Scientist: The target is an SRPBCC domain-containing protein from Eubacteriales.

Target sequence: MAYAEKTVFIERQVTEVFQFVLDGENNKLWRPTVKDIKRMEDKPVGVGTVFIQGMNGPNGMRINADYEIIECDMDKKIVFKVLNGPSLPIGTFSFETQDKGTKVTFSMNEASVIDPARDHHLQKVVDALTGLKEYLESRE

Starting binder: GITVDEFKKQVGVDKLEKKLEKLKDKLGKDYEQLKFGFDFAKKFLQTLKEKGEKPTKEEQKKLKRIFKYIKQYLKGDKDAKKKLYKAYNNLMN

Modelled complex:
């Protein structure tokens, strides 16, 4: 199983951080590899919500990285499943109120893959969490 | 260098696609993983063609590995699926 995680502390209230992450259309604001993203259906975001997401790939090609929210524990946890690709990774955001801010852990796992090079790739994905911290802390 | 169309003919990309589709039902869940790798390489080539570009020698080498491992899997090499995944990541990065 390939696995990576990152933890950051964000000086914002848990509900603000959680709701920002839950709305996947915000991904393009803090994840540098996201080219475009749109919610598939015009309904409140929750379990079963699908986001149609494209990543910047080699040679300028768009890489499909659609995902579905499969678990949503308000202000605590979001789990999503990538719907495209050979490995179909699972991503988890965990949120915890800490002092006057929020401790956020972002993890990715790929149950069908045992490859150290893939751990490195997943680590680059979760390291983008630093961009979430920077984005949220830079706005009012 | 060779054009995208010349490369596809050299590798037999269209023939491999027909074989993969013919075996779809027999392959079951493996079809989706093989088709993903195949379509990724095909889209990479199409993107080059649309830009009027030729694949570099390094790109040709990486692409040939993807098609090679799909062919090897179809011949019964159980390890080819794992190698295909590594070849995909190599071209992606």
């Amino acid at each position: 199983m390939a696995y990576a995680e990152k933890t950051v502390f964000i000086e914002r209230q848990v509900t603000e951080v959680f709701q920002f992450v839950l709305d996947g259309e915000n991904n393009k604001l803090w994840r540098p590899t996201v080219k475009d993203i749109k919610r598939m259906e015009d309904k409140p975001v929750g379990v079963g919500t699908v986001f149609i997401q494209g990543m910047n790939g080699p040679n300028g090609m768009r890489i499909n990285a659609d995902y579905e929210i499969i678990e949503c524990d308000m202000d605590k946890k979001i789990v999503f499943k990538v719907l495209n690709g050979p490995s179909l990774p699972i991503g988890t955001f965990s949120f915890e109120t800490q002092d006057k801010g929020t401790k956020v852990t972002f993890s990715m796992n790929e149950a069908s893959v045992i490859d150290p090079a893939r751990d490195h790739h997943l680590q680059k994905v979760v390291d983008a969490l630093t961009g979430l911290k920077e984005y949220l802390e830079s706005r009012e | 260098g060779i054009t995208v169309d010349e490369f596809k003919k050299q590798v037999g990309v269209d023939k491999l696609e027909k074989k993969l589709e013919k075996l779809k039902d027999k392959l079951g869940k493996d079809y989706e993983q093989l088709k993903f790798g195949f379509d990724f390489a095909k889209k990479f080539l199409q993107t080059l063609k649309e830009k009027g570009e030729k694949p570099t020698k390094e790109e040709q080498k990486k692409l040939k590995r993807i098609f090679k491992y799909i062919k090897q899997y179809l011949k019964g090499d159980k390890d080819a699926k794992k190698k295909l995944y590594k070849a995909y990541n190599n071209l992606m990065n």

Every structure here, and every gain, loss or tie, is a computational estimate rather than a measurement.

The first candidate changes the binder's Lys43 to Gln and Thr47 to Val. Lys43 rests on target Met61 and hydrogen-bonds to the backbone of Arg62, while Thr47 only grazes Asn59 and Met61. What happens?

Colleague: It ranks about level with the starting design, which remains the current lead. Gln43 keeps both of the lysine's interactions, and Val47 sits more snugly against Asn59 and Met61, with no net benefit for the pair.

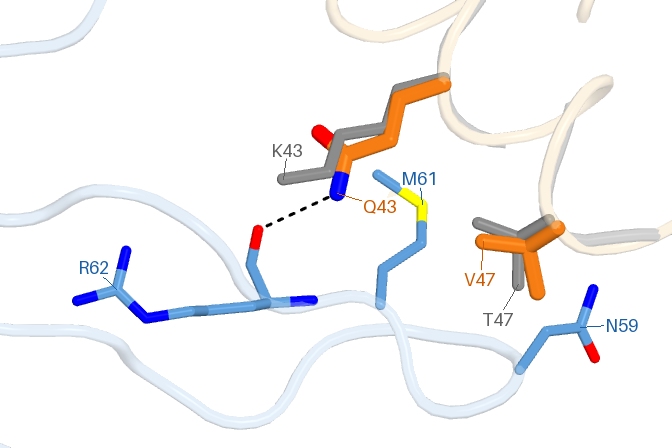
Lys43 to Gln and Thr47 to Val beside target Asn59, Met61 and Arg62, with old side chains gray, new ones orange and target residues blue. Here and below, any dashes link polar atoms that lie close in one sampled model; the discussion ignores those that don't recur across predictions.

Scientist: What about Lys86 to Tyr, in the binder's fifth helix? The lysine just brushes target Asp115.

Colleague: Predicted affinity hardly moves. The ring lies against Asp115, but that added contact apparently isn't enough to matter.

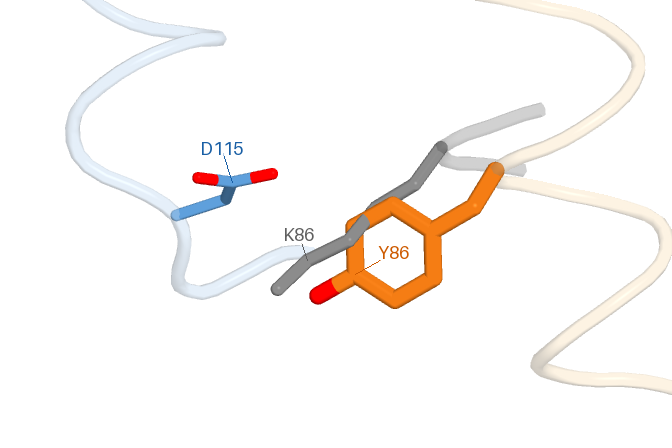
Lys86 to Tyr beside target Asp115.

Scientist: Next door is Tyr85 to Phe. The tyrosine lies against target Pro86, Val113 and Arg118, and hydrogen-bonds to Glu110 and Arg118.

Colleague: The predicted effect is neutral. Phe85 loses those hydrogen bonds but contacts Pro86 and Ile114, while binder Asn89 gains a bond to Asp115. The hydroxyl seems dispensable, perhaps because the new contacts compensate.

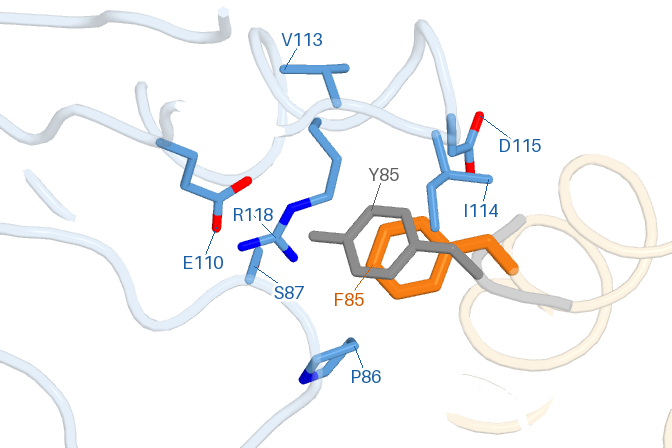
Tyr85 to Phe among target residues including Pro86, Glu110, Ile114 and Arg118.

Scientist: And Leu91 to Arg? That leucine, also in the fifth helix, scarcely reaches target Pro58.

Colleague: That is a large predicted loss, and the model finds no reliable placement for the binder. So faint a contact doesn't explain it. The leucine may support the binder's own hydrophobic packing, which a charged side chain could disturb.

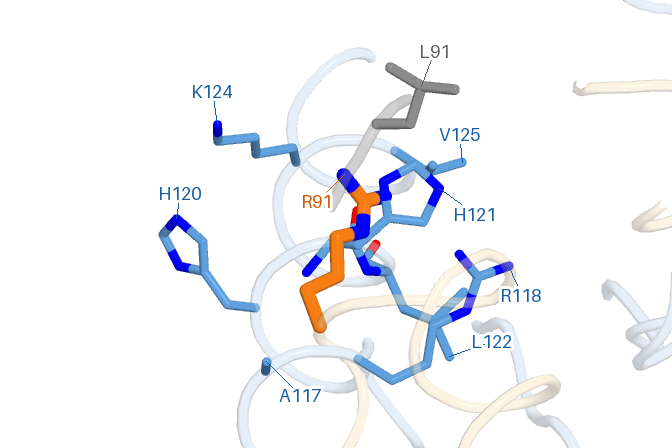
Leu91 to Arg near target residues including Arg118, His121 and Leu122.

Scientist: Suppose we combine Leu91 to Lys with Phe36 to Glu. Phe36, in the third helix, covers target Gly85 and Pro86.

Colleague: The candidate ranks far lower, with an uncertain binding arrangement. Glutamate probably suits that glycine and proline surface poorly, but position 91 also takes a charge again, so either replacement could be responsible.

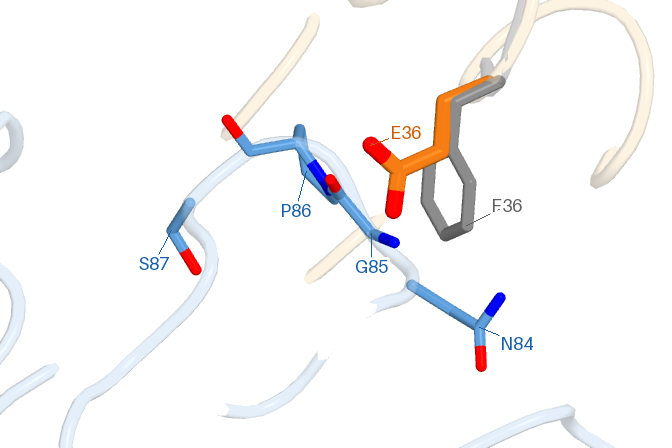
Phe36 to Glu beside target Asn84, Gly85, Pro86 and Ser87.

Scientist: How about Leu91 to Ala with Phe40 to Trp? Phe40 sits in the third helix against target Met61 and Ile63.

Colleague: Predicted affinity falls, though less steeply, and the docking is again unsure. Tryptophan may crowd that hydrophobic patch, or alanine may be too small to fill the leucine's space. The two effects can't be separated.

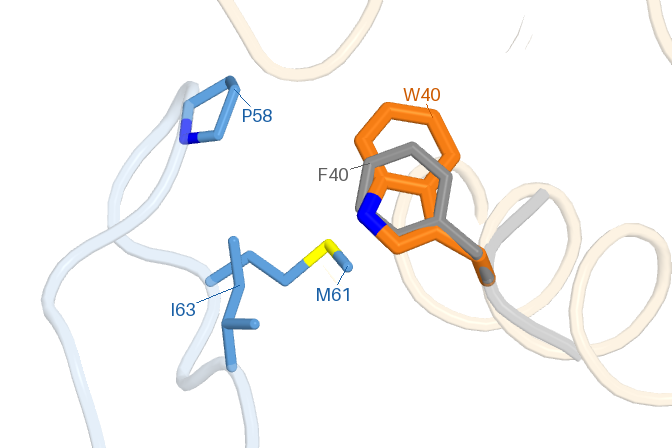
Phe40 to Trp beside target Pro58, Met61 and Ile63.

Scientist: Now take Lys78 to Asp and Met92 to Lys, both in the fifth helix. Lys78 has no lasting contact with the target, and Met92 leans on Ile63.

Colleague: By the model, this one is much less likely to bind, and no trustworthy complex emerges. A charge against Ile63 is a plausible cause, though the charge reversal at 78 could also contribute.

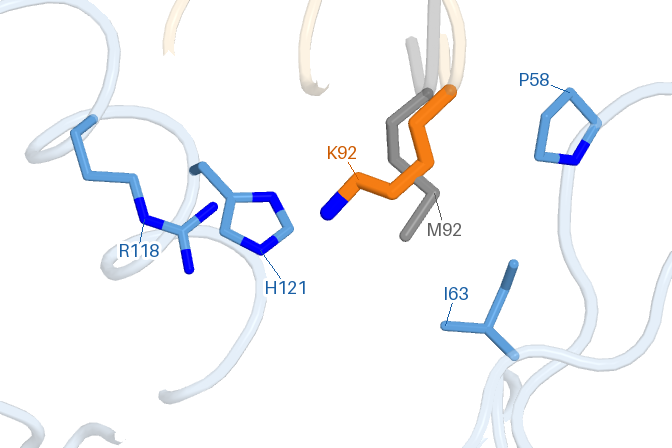
Met92 to Lys near target Pro58, Ile63, Arg118 and His121.

Scientist: What of Phe40 to Gln with Lys43 to Phe? Both original residues touch target Met61, with Phe40 also on Ile63 and Lys43 bonded to the Arg62 backbone.

Colleague: The predicted effect is strongly negative, leaving the binder's position in doubt. I suspect a polar glutamine covers Met61 and Ile63 poorly, and a ring one turn away cannot substitute. Phe43 might also clash on its own account.

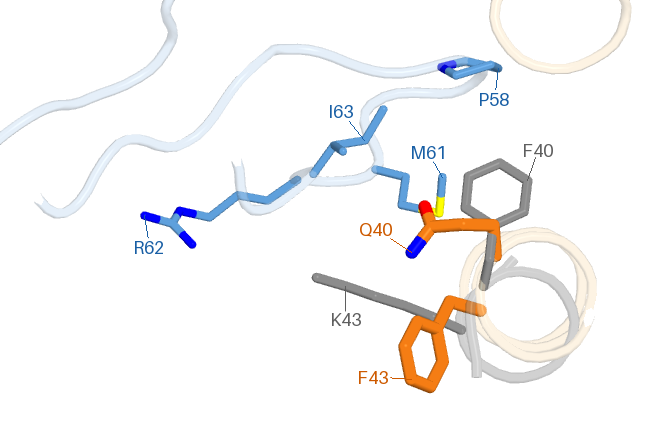
Phe40 to Gln and Lys43 to Phe beside target Pro58, Met61, Arg62 and Ile63.

Scientist: Consider Phe44 to Arg and Lys86 to Arg. Phe44 nestles against target Pro58, Asn59 and Met61, whereas Lys86 has only its light touch on Asp115.

Colleague: Predicted affinity drops sharply, and the model cannot settle on a complex. The replacement at 86 conserves the charge, so losing the ring from a largely nonpolar site at 44 is the likelier cause, although it isn't tested alone.

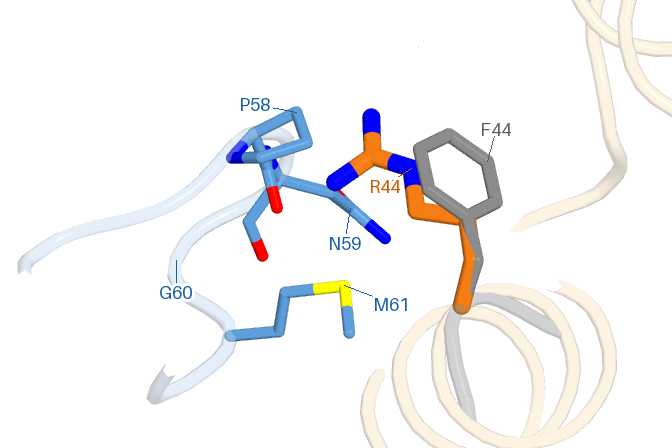
Phe44 to Arg beside target Pro58, Asn59, Gly60 and Met61.

Scientist: What does Lys43 to Ala do by itself? That removes the long side chain lying on target Met61 and bonding to Arg62.

Colleague: There is essentially no predicted change. Ala43 hardly reaches Met61, and binder Tyr85 loses its contact with Val113. However, Phe40 now meets Pro58, Thr47 settles on Met61, and the Phe44 backbone bonds to Asn59. The neighbors seem able to make up for the lysine.

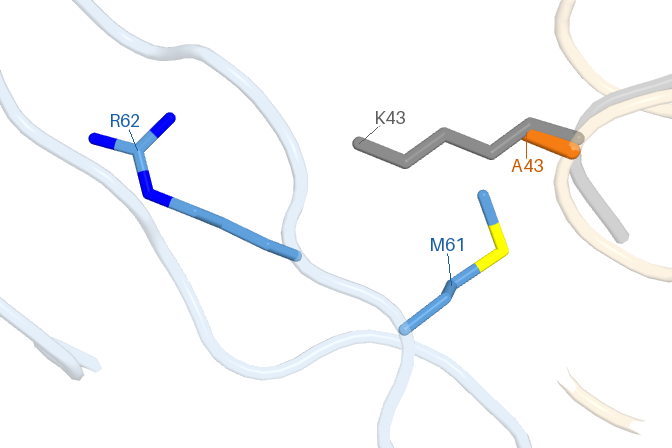
Lys43 to Ala beside target Met61 and Arg62.

Scientist: Further along that helix, Leu48 rests against target Asn59. What about Leu48 to Val?

Colleague: It ranks much the same. The shorter valine nearly loses touch with Asn59, suggesting that hydrophobic contact with this polar residue contributes little.

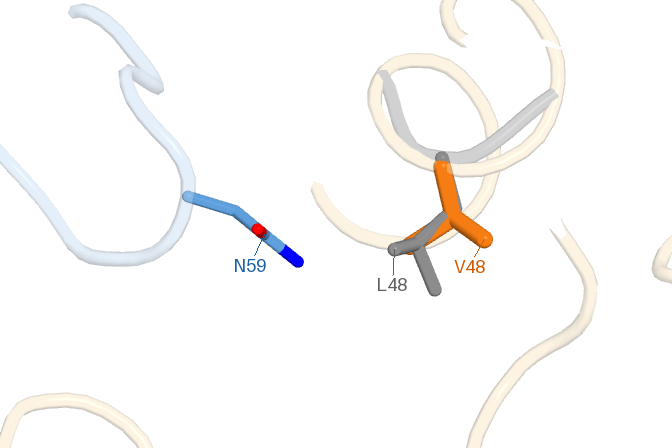
Leu48 to Val beside target Asn59.

Scientist: And Leu48 to Trp with Tyr85 to Gln? Those alter the Asn59 contact and the ring that meets target Pro86, Val113, Glu110 and Arg118.

Colleague: A large predicted loss follows, with no dependable binding geometry. Since phenylalanine is tolerated at 85, the ring may be what counts there. A bulky tryptophan at 48 could also be to blame. The starting design is still the current lead.

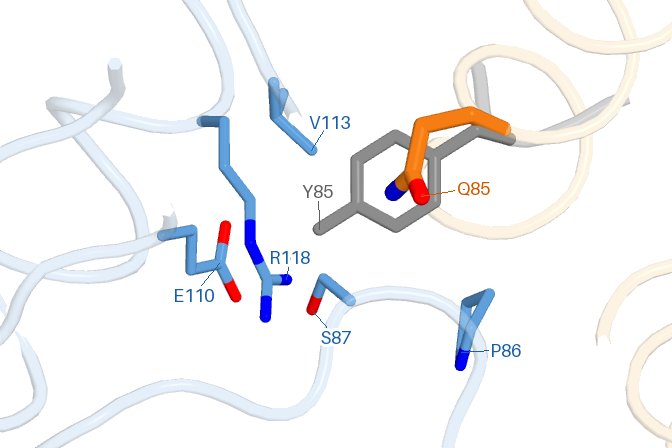
Tyr85 to Gln among target Pro86, Ser87, Glu110, Val113 and Arg118.

Scientist: What about Gln33 to Lys with Leu48 to Asn, both in the third helix? Gln33 hydrogen-bonds to the backbone of target Pro86, and Leu48 lies against Asn59.

Colleague: This candidate ranks higher and becomes the current lead, carrying both replacements forward. Lys33 only skims Pro86, but Asn48 hydrogen-bonds to Asn59. The Phe44 backbone also bonds to Asn59, and Thr47 presses on Met61. An amide partner plausibly suits Asn59 better than leucine does, though neither replacement can take the credit alone.

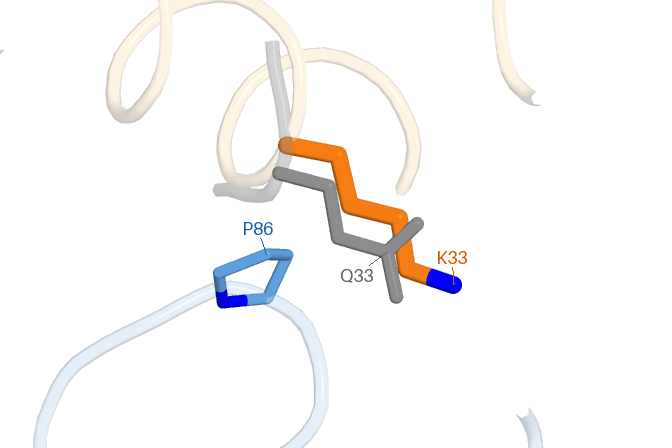
Gln33 to Lys beside target Pro86.

Scientist: On that background, how do Phe36 to Tyr and Lys86 to His fare? The phenylalanine covers target Gly85 and Pro86, and the lysine grazes Asp115.

Colleague: Predicted affinity rises, so both join the current lead. Tyr36 keeps the ring's contacts, while His86 both touches Asp115 and hydrogen-bonds to it. Elsewhere on the binder, Lys82 meets Val113, Tyr88 meets Pro86 and Asn89 meets Arg118. Histidine may place a donor better than lysine or tyrosine does at 86, but Tyr36 could share in the gain.

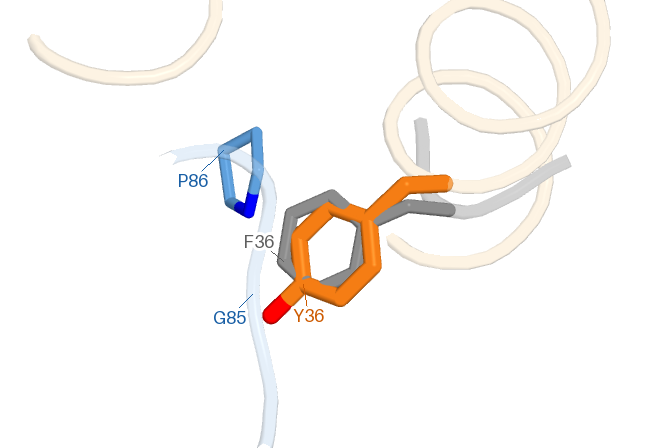
Phe36 to Tyr beside target Gly85 and Pro86.

Scientist: What about Asn93 to Phe, at the binder's C-terminus? The asparagine hydrogen-bonds to the backbone of target Ala117.

Colleague: The predicted effect is positive, and Phe93 stays in the current lead. Its ring lies against Ala117, Arg118 and His121 on a target helix. Binder Tyr85 and Asn89 both leave Arg118, with Tyr85 also trading Asp115 for Val113 and Asn89 moving onto Asp115. Lys51 gains a bond to Asn59. Broad aromatic contact probably outweighs a hydrogen bond at the chain's end, where water can compete.

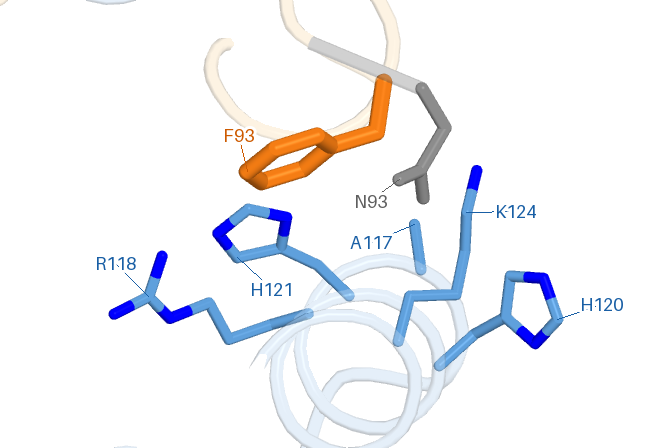
Asn93 to Phe beside target residues including Ala117, Arg118 and His121.

Scientist: And Gly37 to Gln with Lys43 to Gly? Gly37 makes no consistent target contact, while Lys43 still has Met61 and the Arg62 backbone.

Colleague: The model makes this candidate more likely to bind, and it becomes the current lead. Gln37 reaches Pro86, while Gly43 has little contact with Met61. Binder Lys33 now rests on Pro86 and Leu88, and Tyr36 bonds to the Asn64 backbone. Shortening 43 to alanine is neutral earlier, so fuller coverage of Pro86 is a reasonable explanation, but the two replacements aren't separated.

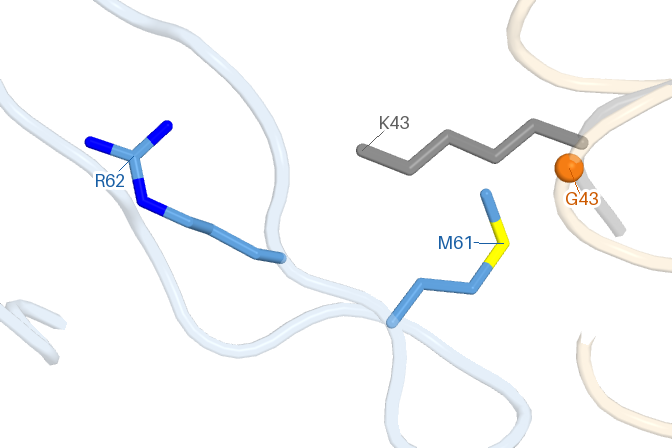
Lys43 to Gly beside target Met61 and Arg62.

Scientist: Which design comes out best overall?

Colleague: That one, which ranks far above the start and has a confidently predicted interface. It carries Gln33 to Lys, Phe36 to Tyr, Gly37 to Gln, Lys43 to Gly, Leu48 to Asn, Lys86 to His and Asn93 to Phe.

Final binder: GITVDEFKKQVGVDKLEKKLEKLKDKLGKDYEKLKYQFDFAKGFLQTNKEKGEKPTKEEQKKLKRIFKYIKQYLKGDKDAKKKLYHAYNNLMF

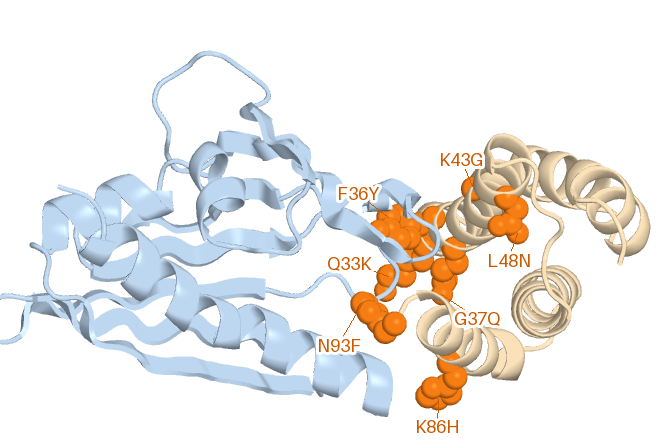
The whole final complex, with the target pale blue, the binder pale orange and side chains that differ from the start as orange spheres.

Scientist: So what does this target want from a binder?

Colleague: The predictions favor hydrophobic cover for the target's Pro58, Met61 and Ile63, supplied by binder Phe40, Phe44 and Met92. They also favor rings around target Pro86, from Tyr36, Tyr85 and Tyr88, with Lys33 and Gln37 alongside. Phenylalanine serves at 85 too, and at 93 it adds contact with Arg118 and His121.

Polar target residues appear to prefer hydrogen-bonding partners: binder Asn48 and Lys51 for Asn59, and His86 for Asp115. Position 43 can be small.

The predictions argue for keeping Leu91 despite its slight contact, and especially against arginine there. They also discourage charges at 36, 44 and 92, glutamine at 40 and 85, and tryptophan at 40 and 48, although each of those warnings comes from a paired replacement and is less certain.